# Shaping an antibody interface against gacHH

Our target is Rho GTPase-activating protein gacHH from Dictyostelium discoideum.

Target sequence: SNKESLPFRRDVIEKVINHLRENSLDTEGIFRLSGNMESVRGIVKSFAHGEPNLSFEVHNISNALKHYLRSLDPPLIPYEFFLMLLDARKNEDAETIRNIFWKIPSDNRVVLTLLVDLMVKISENSNVNKMNSKNLSIVFGPTILKPRTPTLDRMALMTETQLQCGIIQTFIEDFHYIF

Starting antibody Fv, numbered sequentially along each chain: VH: EVQLVESGGDLVQPGGSLRLSCAASGFTFSTYWMNWVRQAPGKGLEWVSFISDDSSVIYYADSVKGRFTISRDNAKKSLYLQMTSLRAEDTAVYYCARDEWEYFDLWGQGTLVTVSS VL: EIVMTQSPATLSVSPGERATLSCRASQSVKSDLAWYQQKPGQAPRRLIYGASTRATGIPARFSGSGSGTEFTLTISSLQSEDFAIYYCQQWYDWPPTFGGGTKVEIK

Predicted structure:
Amino acid sequence: SNKESLPFRRDVIEKVINHLRENSLDTEGIFRLSGNMESVRGIVKSFAHGEPNLSFEVHNISNALKHYLRSLDPPLIPYEFFLMLLDARKNEDAETIRNIFWKIPSDNRVVLTLLVDLMVKISENSNVNKMNSKNLSIVFGPTILKPRTPTLDRMALMTETQLQCGIIQTFIEDFHYIF
Amino acid sequence: EVQLVESGGDLVQPGGSLRLSCAASGFTFSTYWMNWVRQAPGKGLEWVSFISDDSSVIYYADSVKGRFTISRDNAKKSLYLQMTSLRAEDTAVYYCARDEWEYFDLWGQGTLVTVSS
Amino acid sequence: EIVMTQSPATLSVSPGERATLSCRASQSVKSDLAWYQQKPGQAPRRLIYGASTRATGIPARFSGSGSGTEFTLTISSLQSEDFAIYYCQQWYDWPPTFGGGTKVEIK
């Protein structure tokens, strides 16, 4: 089926992230466990309209943020940075990853910083919420870092996805160096 | 009633191919990350492959990379492992395992794959 | 990859006695460690996760401890059904890896 792309709304994403920072750090399985799909769809619509409705159970909010980020076109990390980041990750080059991050447009950088900071806070409390940096990287890798044209080669797609997850894991684990 | 059941294990010659299946029941399969883990006769456990709930993230052990393909069909509540270019060292009982917070909380009873001339 | 080393390979213990099984990681896995029990012809069963949390339905005689690189599974009073092979497992980093197992057998 055709996906409908959604507009990037920095102010909405900031409100949602701040809400999750205040309400999700002790929540088991946050971002990994399912929400109610009818509620999630409604919440995503409220994000797209610029009026986020956060009067829902926290799993519905986290799932809505995840789905909203997946629906952005261009993605949170713009397409032109995809291959550069993957190559830097392949070479295990955190310095180059940092340099690329700082070339990303400023609105996207602010949102990405807030999002990764949230992931750091969640991972620091993983004894309670069960979401360490590896789990979070699996959830967010393909969500915020995407190619403009996905490959049809299954092995290449898998390698790209592994590198996408690795970049997110690097962001979380080296947060203070990169951001 | 919560269970995983593997099938498709067989005796095959080196270089051959085989497809394993794992049927899930009693839980919401589509929300769980899934794995294959194998155990050679008389040996320990070895992780083989991982697939996320929507198949967007897939990993393989180095020993099987390029030869094995994990997949899932959430509508059929099924997990698969397509094996090609089989070698004697692939001889093992293959378990499907449900991932709960990076620990395997539910295992099938396994299916035996024997690779021998 | 993180190597998990279990000792001893075989532990001979009389029923009613305490068994202590060790697991060592080649680098820190923090508390991301599980213990599994496997009886002949059966699939593994999860006993402990998060280094020290008992899985649902696991008897209180099983306890886990440790963090970082050194972990211990203790069975405080061995029952006849506890003679099995025990595996530790980490998934702090890719790939998840298992120890070589400790066989607990009747003395």

Every structure and outcome we discuss is a model's prediction, and none comes from an experiment.

## The VH framework and the target's loops

We begin with K to R at position 65 of VH, a framework lysine with no stable hold on the target. Introduced into this binder, the change has no appreciable effect on predicted binding. The arginine reaches target M155 and M158, but that contact apparently adds little. The starting design remains the template, our name for the best design so far, on which each variant is built.

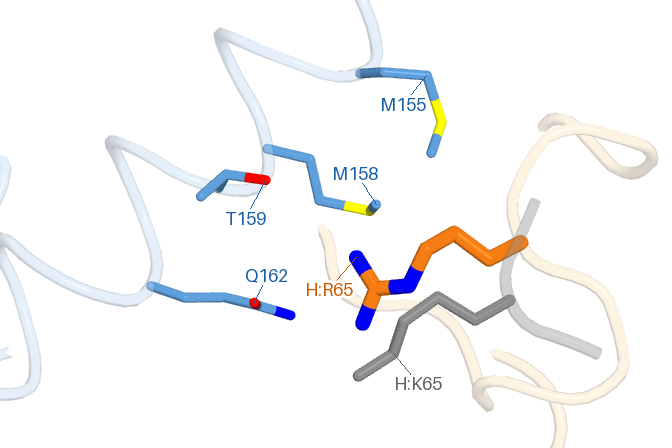
K to R at VH position 65 near target M155, M158, T159 and Q162, with the old side chain gray, the new one orange and the target blue. Dashes in these pictures mark polar contacts in a single prediction; the text counts only contacts that most of the models share.

Next we pair T to N at position 31 with E to D at position 102, both in VH. The threonine grazes target S34. The glutamate hydrogen-bonds to target N132 and N135, lies against K134 and N135, and forms a salt bridge with K134.

In this model, the pair appears to leave the antibody better at binding, and it becomes the template. VH N31 hydrogen-bonds to target S34, while the shorter VH D102 keeps the glutamate's polar bonds with less packing. The amide's longer reach may be what helps, but we cannot divide the credit.

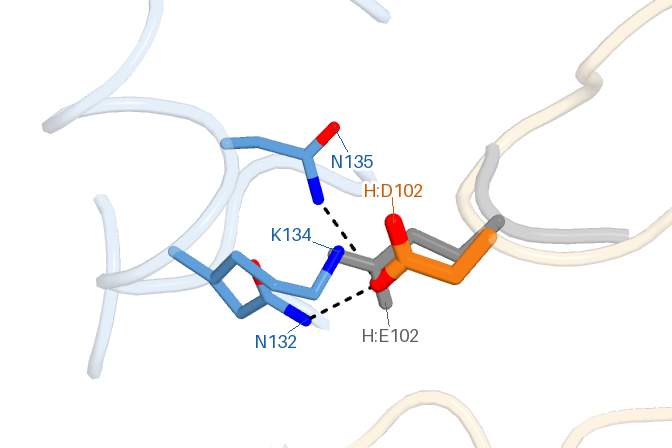
E to D at VH position 102, beside target N132, K134 and N135.

## The helical surface and the VL rim

Now take V to M at position 57 of VH, with D to N at position 32 of VL. The valine, in CDR-H2, nestles among target I138, P142, T161 and C165, and the aspartate brushes target N132.

With these changes, predicted binding is down against the template, so we drop them. The methionine keeps only target I138, and the VL asparagine just skims target N132 and K134. The whole antibody shifts: VH D53 replaces VH N31 at target S34, VH W47 meets target M158, and VH F50 leaves target I138. A long side chain may fit poorly where compact valine sits, though the lost VL charge could also matter.

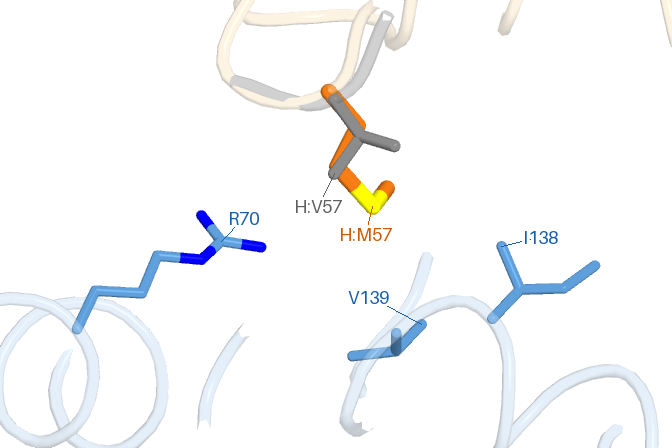
V to M at VH position 57 near target R70, I138 and V139, with the old binder overlaid on the new pose.

Our next variant combines E to K at position 100 of VH with G to Y at position 50 of VL. Neither original residue consistently meets the target. The combination has essentially no effect on computed binding, and the template stays. Yet VL Y50 hydrogen-bonds to the backbone of target S126 and rests on N127. Meanwhile VH W101 gains a hydrogen bond to target E28 and slips off R32, so gains and losses may cancel.

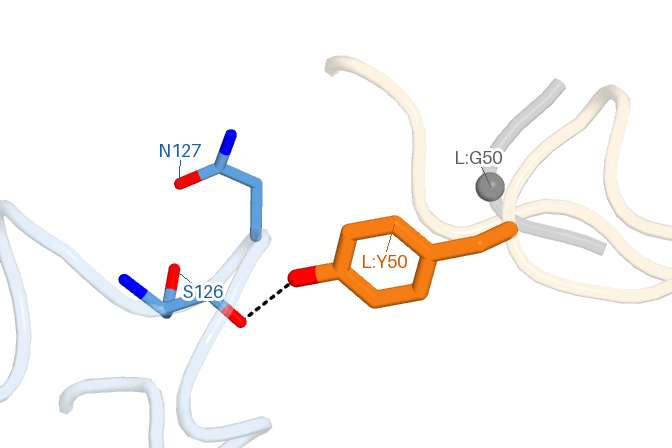
G to Y at VL position 50, beside target S126 and N127.

## Around and behind the contact surface

Consider N to H at position 35 of VH, a CDR-H1 residue without lasting target contact. The bottom line is that predicted binding is unaffected, and we keep the template. The histidine also stays off the target. VL W91 gains a backbone hydrogen bond to target K134 and contact with I138, while VL W94 lets go of K134, perhaps an even trade.

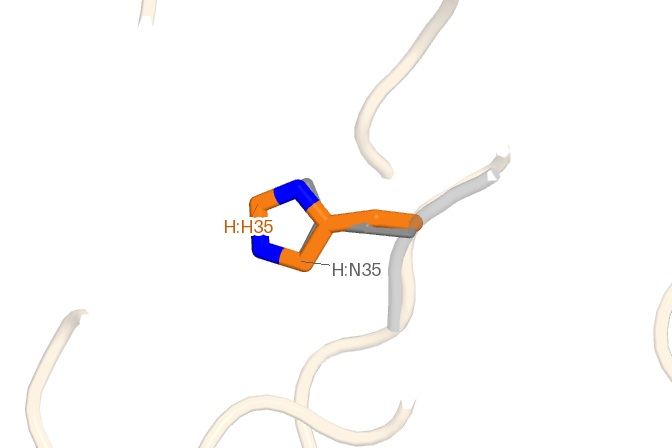
N to H at VH position 35, with no target residue close enough to show.

We repeat N to H at VH position 35, now with G to D at VH position 66 and K to R at VL position 30. Of the old residues, only the glycine reaches the target, lightly, at M155. The predicted consequence is preserved binding, so the template holds. VH D66 only skirts target R154 and M155, and the other new side chains make no regular contact, which may be why little changes.

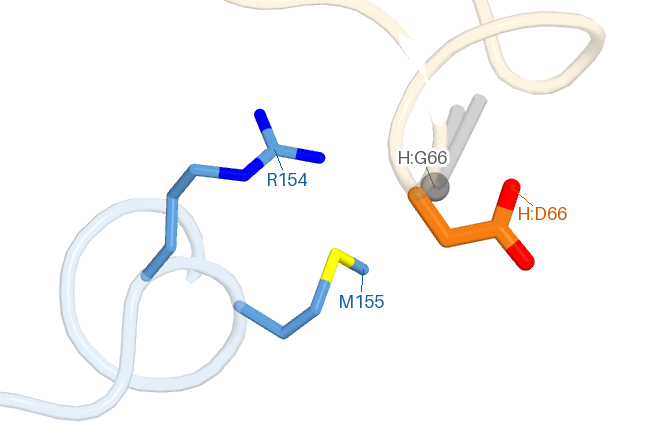
G to D at VH position 66, near target R154 and M155.

What about E to K at position 100 of VH alone? This CDR-H3 glutamate has no settled partner on the target. Introduced by itself, the change slightly improves predicted binding, and we carry it forward.

The lysine finds no settled partner either, though VL D32 gains a hydrogen bond to target N132. The effect may be indirect, through charge or loop shape, and small enough to be masked in the earlier pairing with VL Y50.

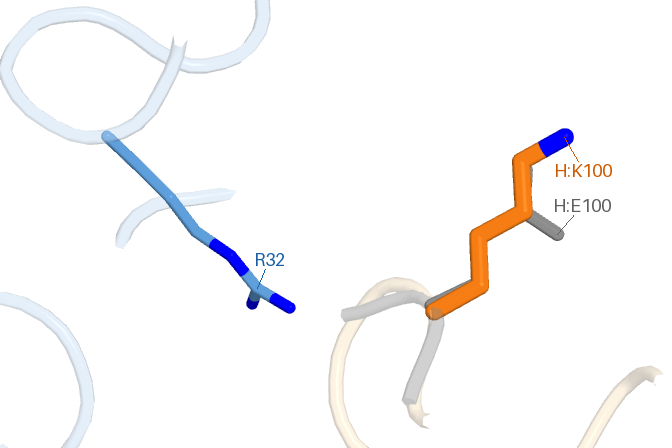
E to K at VH position 100, near target R32.

Now we combine three VH changes: N to H at position 35, S to T at position 52 and L to I at position 106. Only the serine meets the target, glancing off I138. In this model, the antibody appears no better or worse at binding, and the template stands. Threonine's extra methyl still only grazes target I138. VL W91 again engages target K134 and I138, but VH D99 loses its backbone hydrogen bond to target R32, possibly offsetting that.

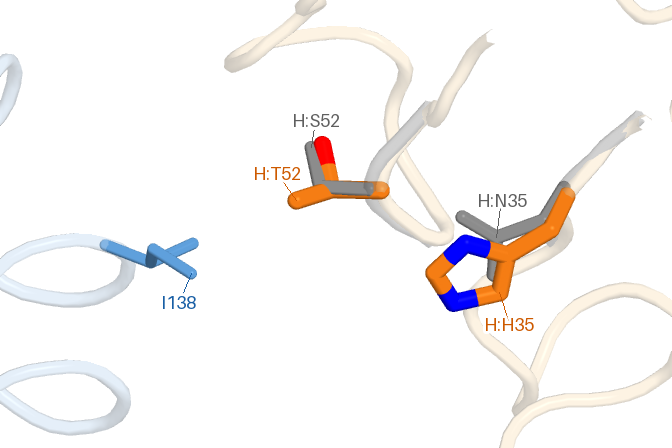
S to T at VH position 52 and N to H at VH position 35, with target I138.

Then we try just S to T at VH position 52 and L to I at VH position 106, again starting from light contact with target I138 and none, respectively. Predicted binding is flat against the template, which we retain. VL D32 loses its hydrogen bond to target N132, but both new side chains behave like the old ones, so these swaps are probably too mild to matter.

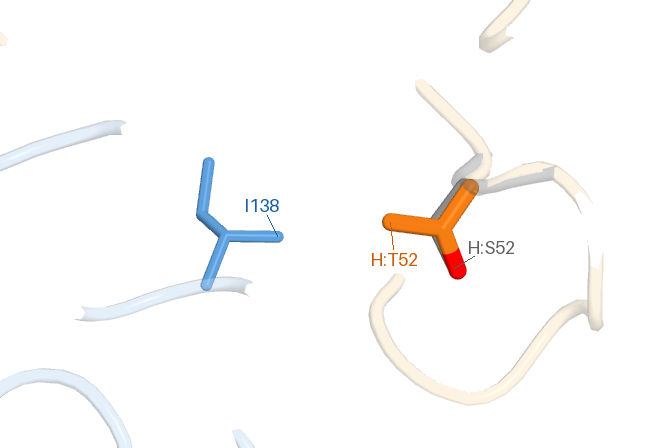
S to T at VH position 52, beside target I138.

Another variant joins G to D at VH position 66 with L to I at VH position 106. The glycine brushes target M155, and the leucine is out of contact. The pair has no real effect on modelled binding and is set aside. VH D66 now leans on target M155, and VH I58 on target M158. As with VH R65, extra contact with these methionines seems to buy little.

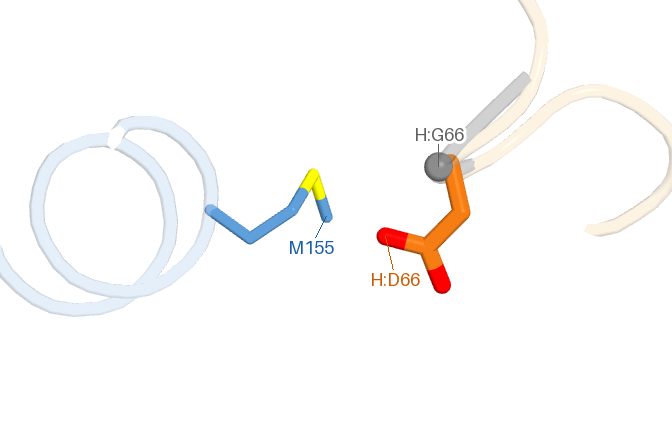
G to D at VH position 66, beside target M155.

## The CDR loops of both chains

Here we reverse an earlier change, with N to T at position 31 of VH, and add D to E at position 93 of VL. The asparagine hydrogen-bonds to target S34, and the aspartate skims target K134. The bottom line is poorer predicted binding, so the template stays.

Threonine gives up the hydrogen bond, while VL E93 remains marginal. Farther away, VH F50 comes off target I138 and VH V57 off target T161. This supports a role for VH N31, although no variant changes it alone.

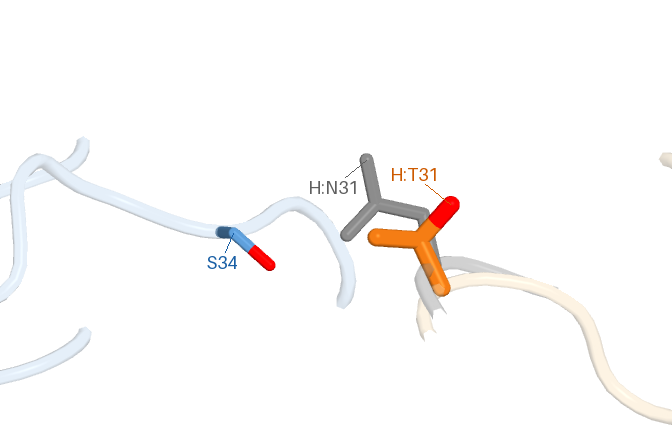
N to T at VH position 31, beside target S34.

Now four changes come together. In VH we have N to H at position 35 and Y to A at position 103, and in VL, K to R at position 30 and A to H at position 34. None of the old residues holds on to the target. The predicted consequence is strengthened binding, and this becomes the template.

The new residues make no persistent target contact either. VL W91 gains its backbone hydrogen bond to target K134 and contact with I138, but neutral variants show those too, so contacts do not explain the gain. Since VH H35 and VL R30 also occur in neutral variants, we might suspect VH A103 and VL H34 of adjusting how the chains fit together. Neither is tested alone.

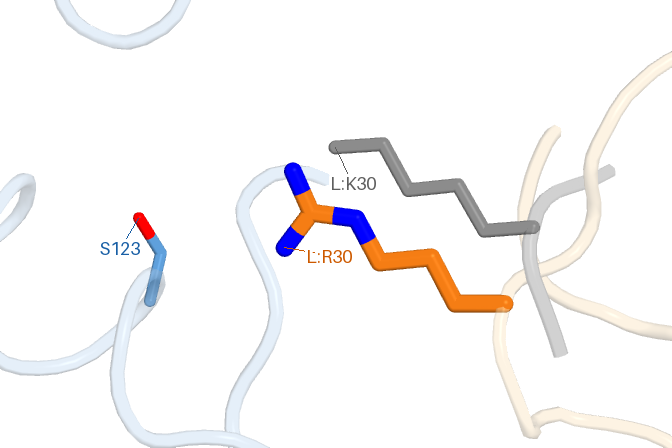
K to R at VL position 30, near target S123.

We turn to Y to N at position 59 of VH, where the ring rests against target Q162. Introduced into this binder, the change leaves expected binding about the same, and we keep the tyrosine. Asparagine still lies against target Q162 and adds a hydrogen bond to it, while the VH framework gains hydrogen bonds to target R154. These may compensate for the missing ring.

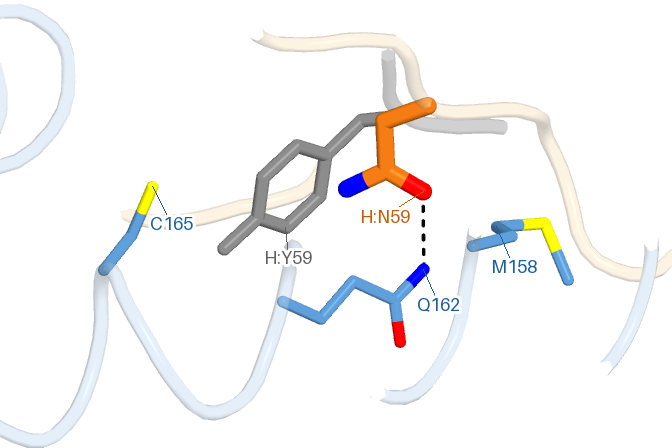
Y to N at VH position 59, near target M158, Q162 and C165.

And W to L at position 33 of VH? This tryptophan spans target R32, N135 and I138. In this model, binding appears no better or worse, so the template is unchanged. Leucine keeps only target R32, and VH D99 loses its salt bridge to that arginine. Hydrogen bonds from VH T69 to target R154 and VH W101 to target E28 may make up the difference.

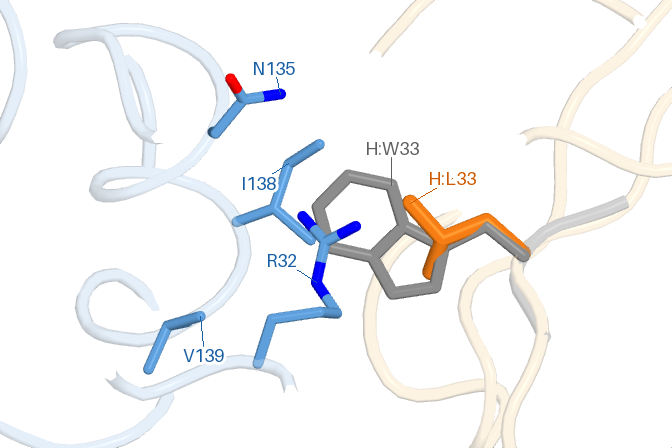
W to L at VH position 33, near target R32, N135, I138 and V139.

## The whole interface

The best design overall is the template from the four-change variant: VH: EVQLVESGGDLVQPGGSLRLSCAASGFTFSNYWMHWVRQAPGKGLEWVSFISDDSSVIYYADSVKGRFTISRDNAKKSLYLQMTSLRAEDTAVYYCARDKWDAFDLWGQGTLVTVSS VL: EIVMTQSPATLSVSPGERATLSCRASQSVRSDLHWYQQKPGQAPRRLIYGASTRATGIPARFSGSGSGTEFTLTISSLQSEDFAIYYCQQWYDWPPTFGGGTKVEIK

It differs from the start in carrying VH N31, H35, K100, D102 and A103, plus VL R30 and H34. It is predicted to bind far better than the start, and its interface is modelled with confidence.

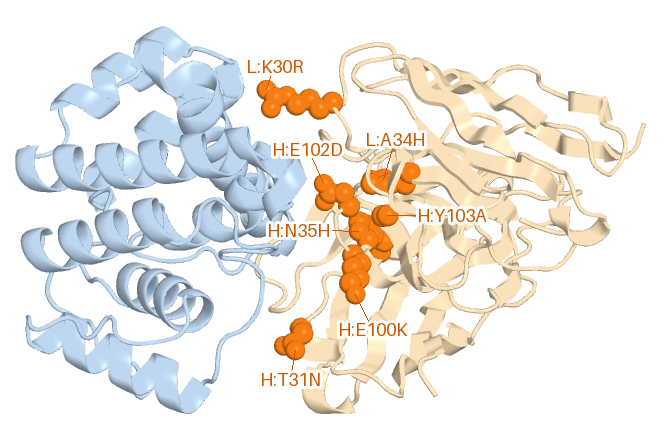
The final complex, with the target pale blue, the binder pale orange and side chains that differ from the start as orange spheres.

So what does gacHH want from a binder? On its polar side, the predictions favor a design with an amide at VH 31 for target S34 and a short acid at VH 102 for target K134 and N135. That design also sets VH D99 against target R32 and VL D32 against target N132, and spreads VH W101 over the loops around R32 and K130.

On the helices, the favored design surrounds target I138 with compact VH V57 and the rings of VH F50, VL W91 and VL W94, although those rings are never varied. VH 33 and VH 59 tolerate leucine and asparagine, respectively.

The predictions argue against methionine at VH 57 and threonine at VH 31, with the caution that each loses alongside a VL change. They give little reward for extra contact at target M155 and M158. They favor keeping the snug fit at target I138 and the hydrogen bond to S34, while exploring the binder residues behind the contact surface.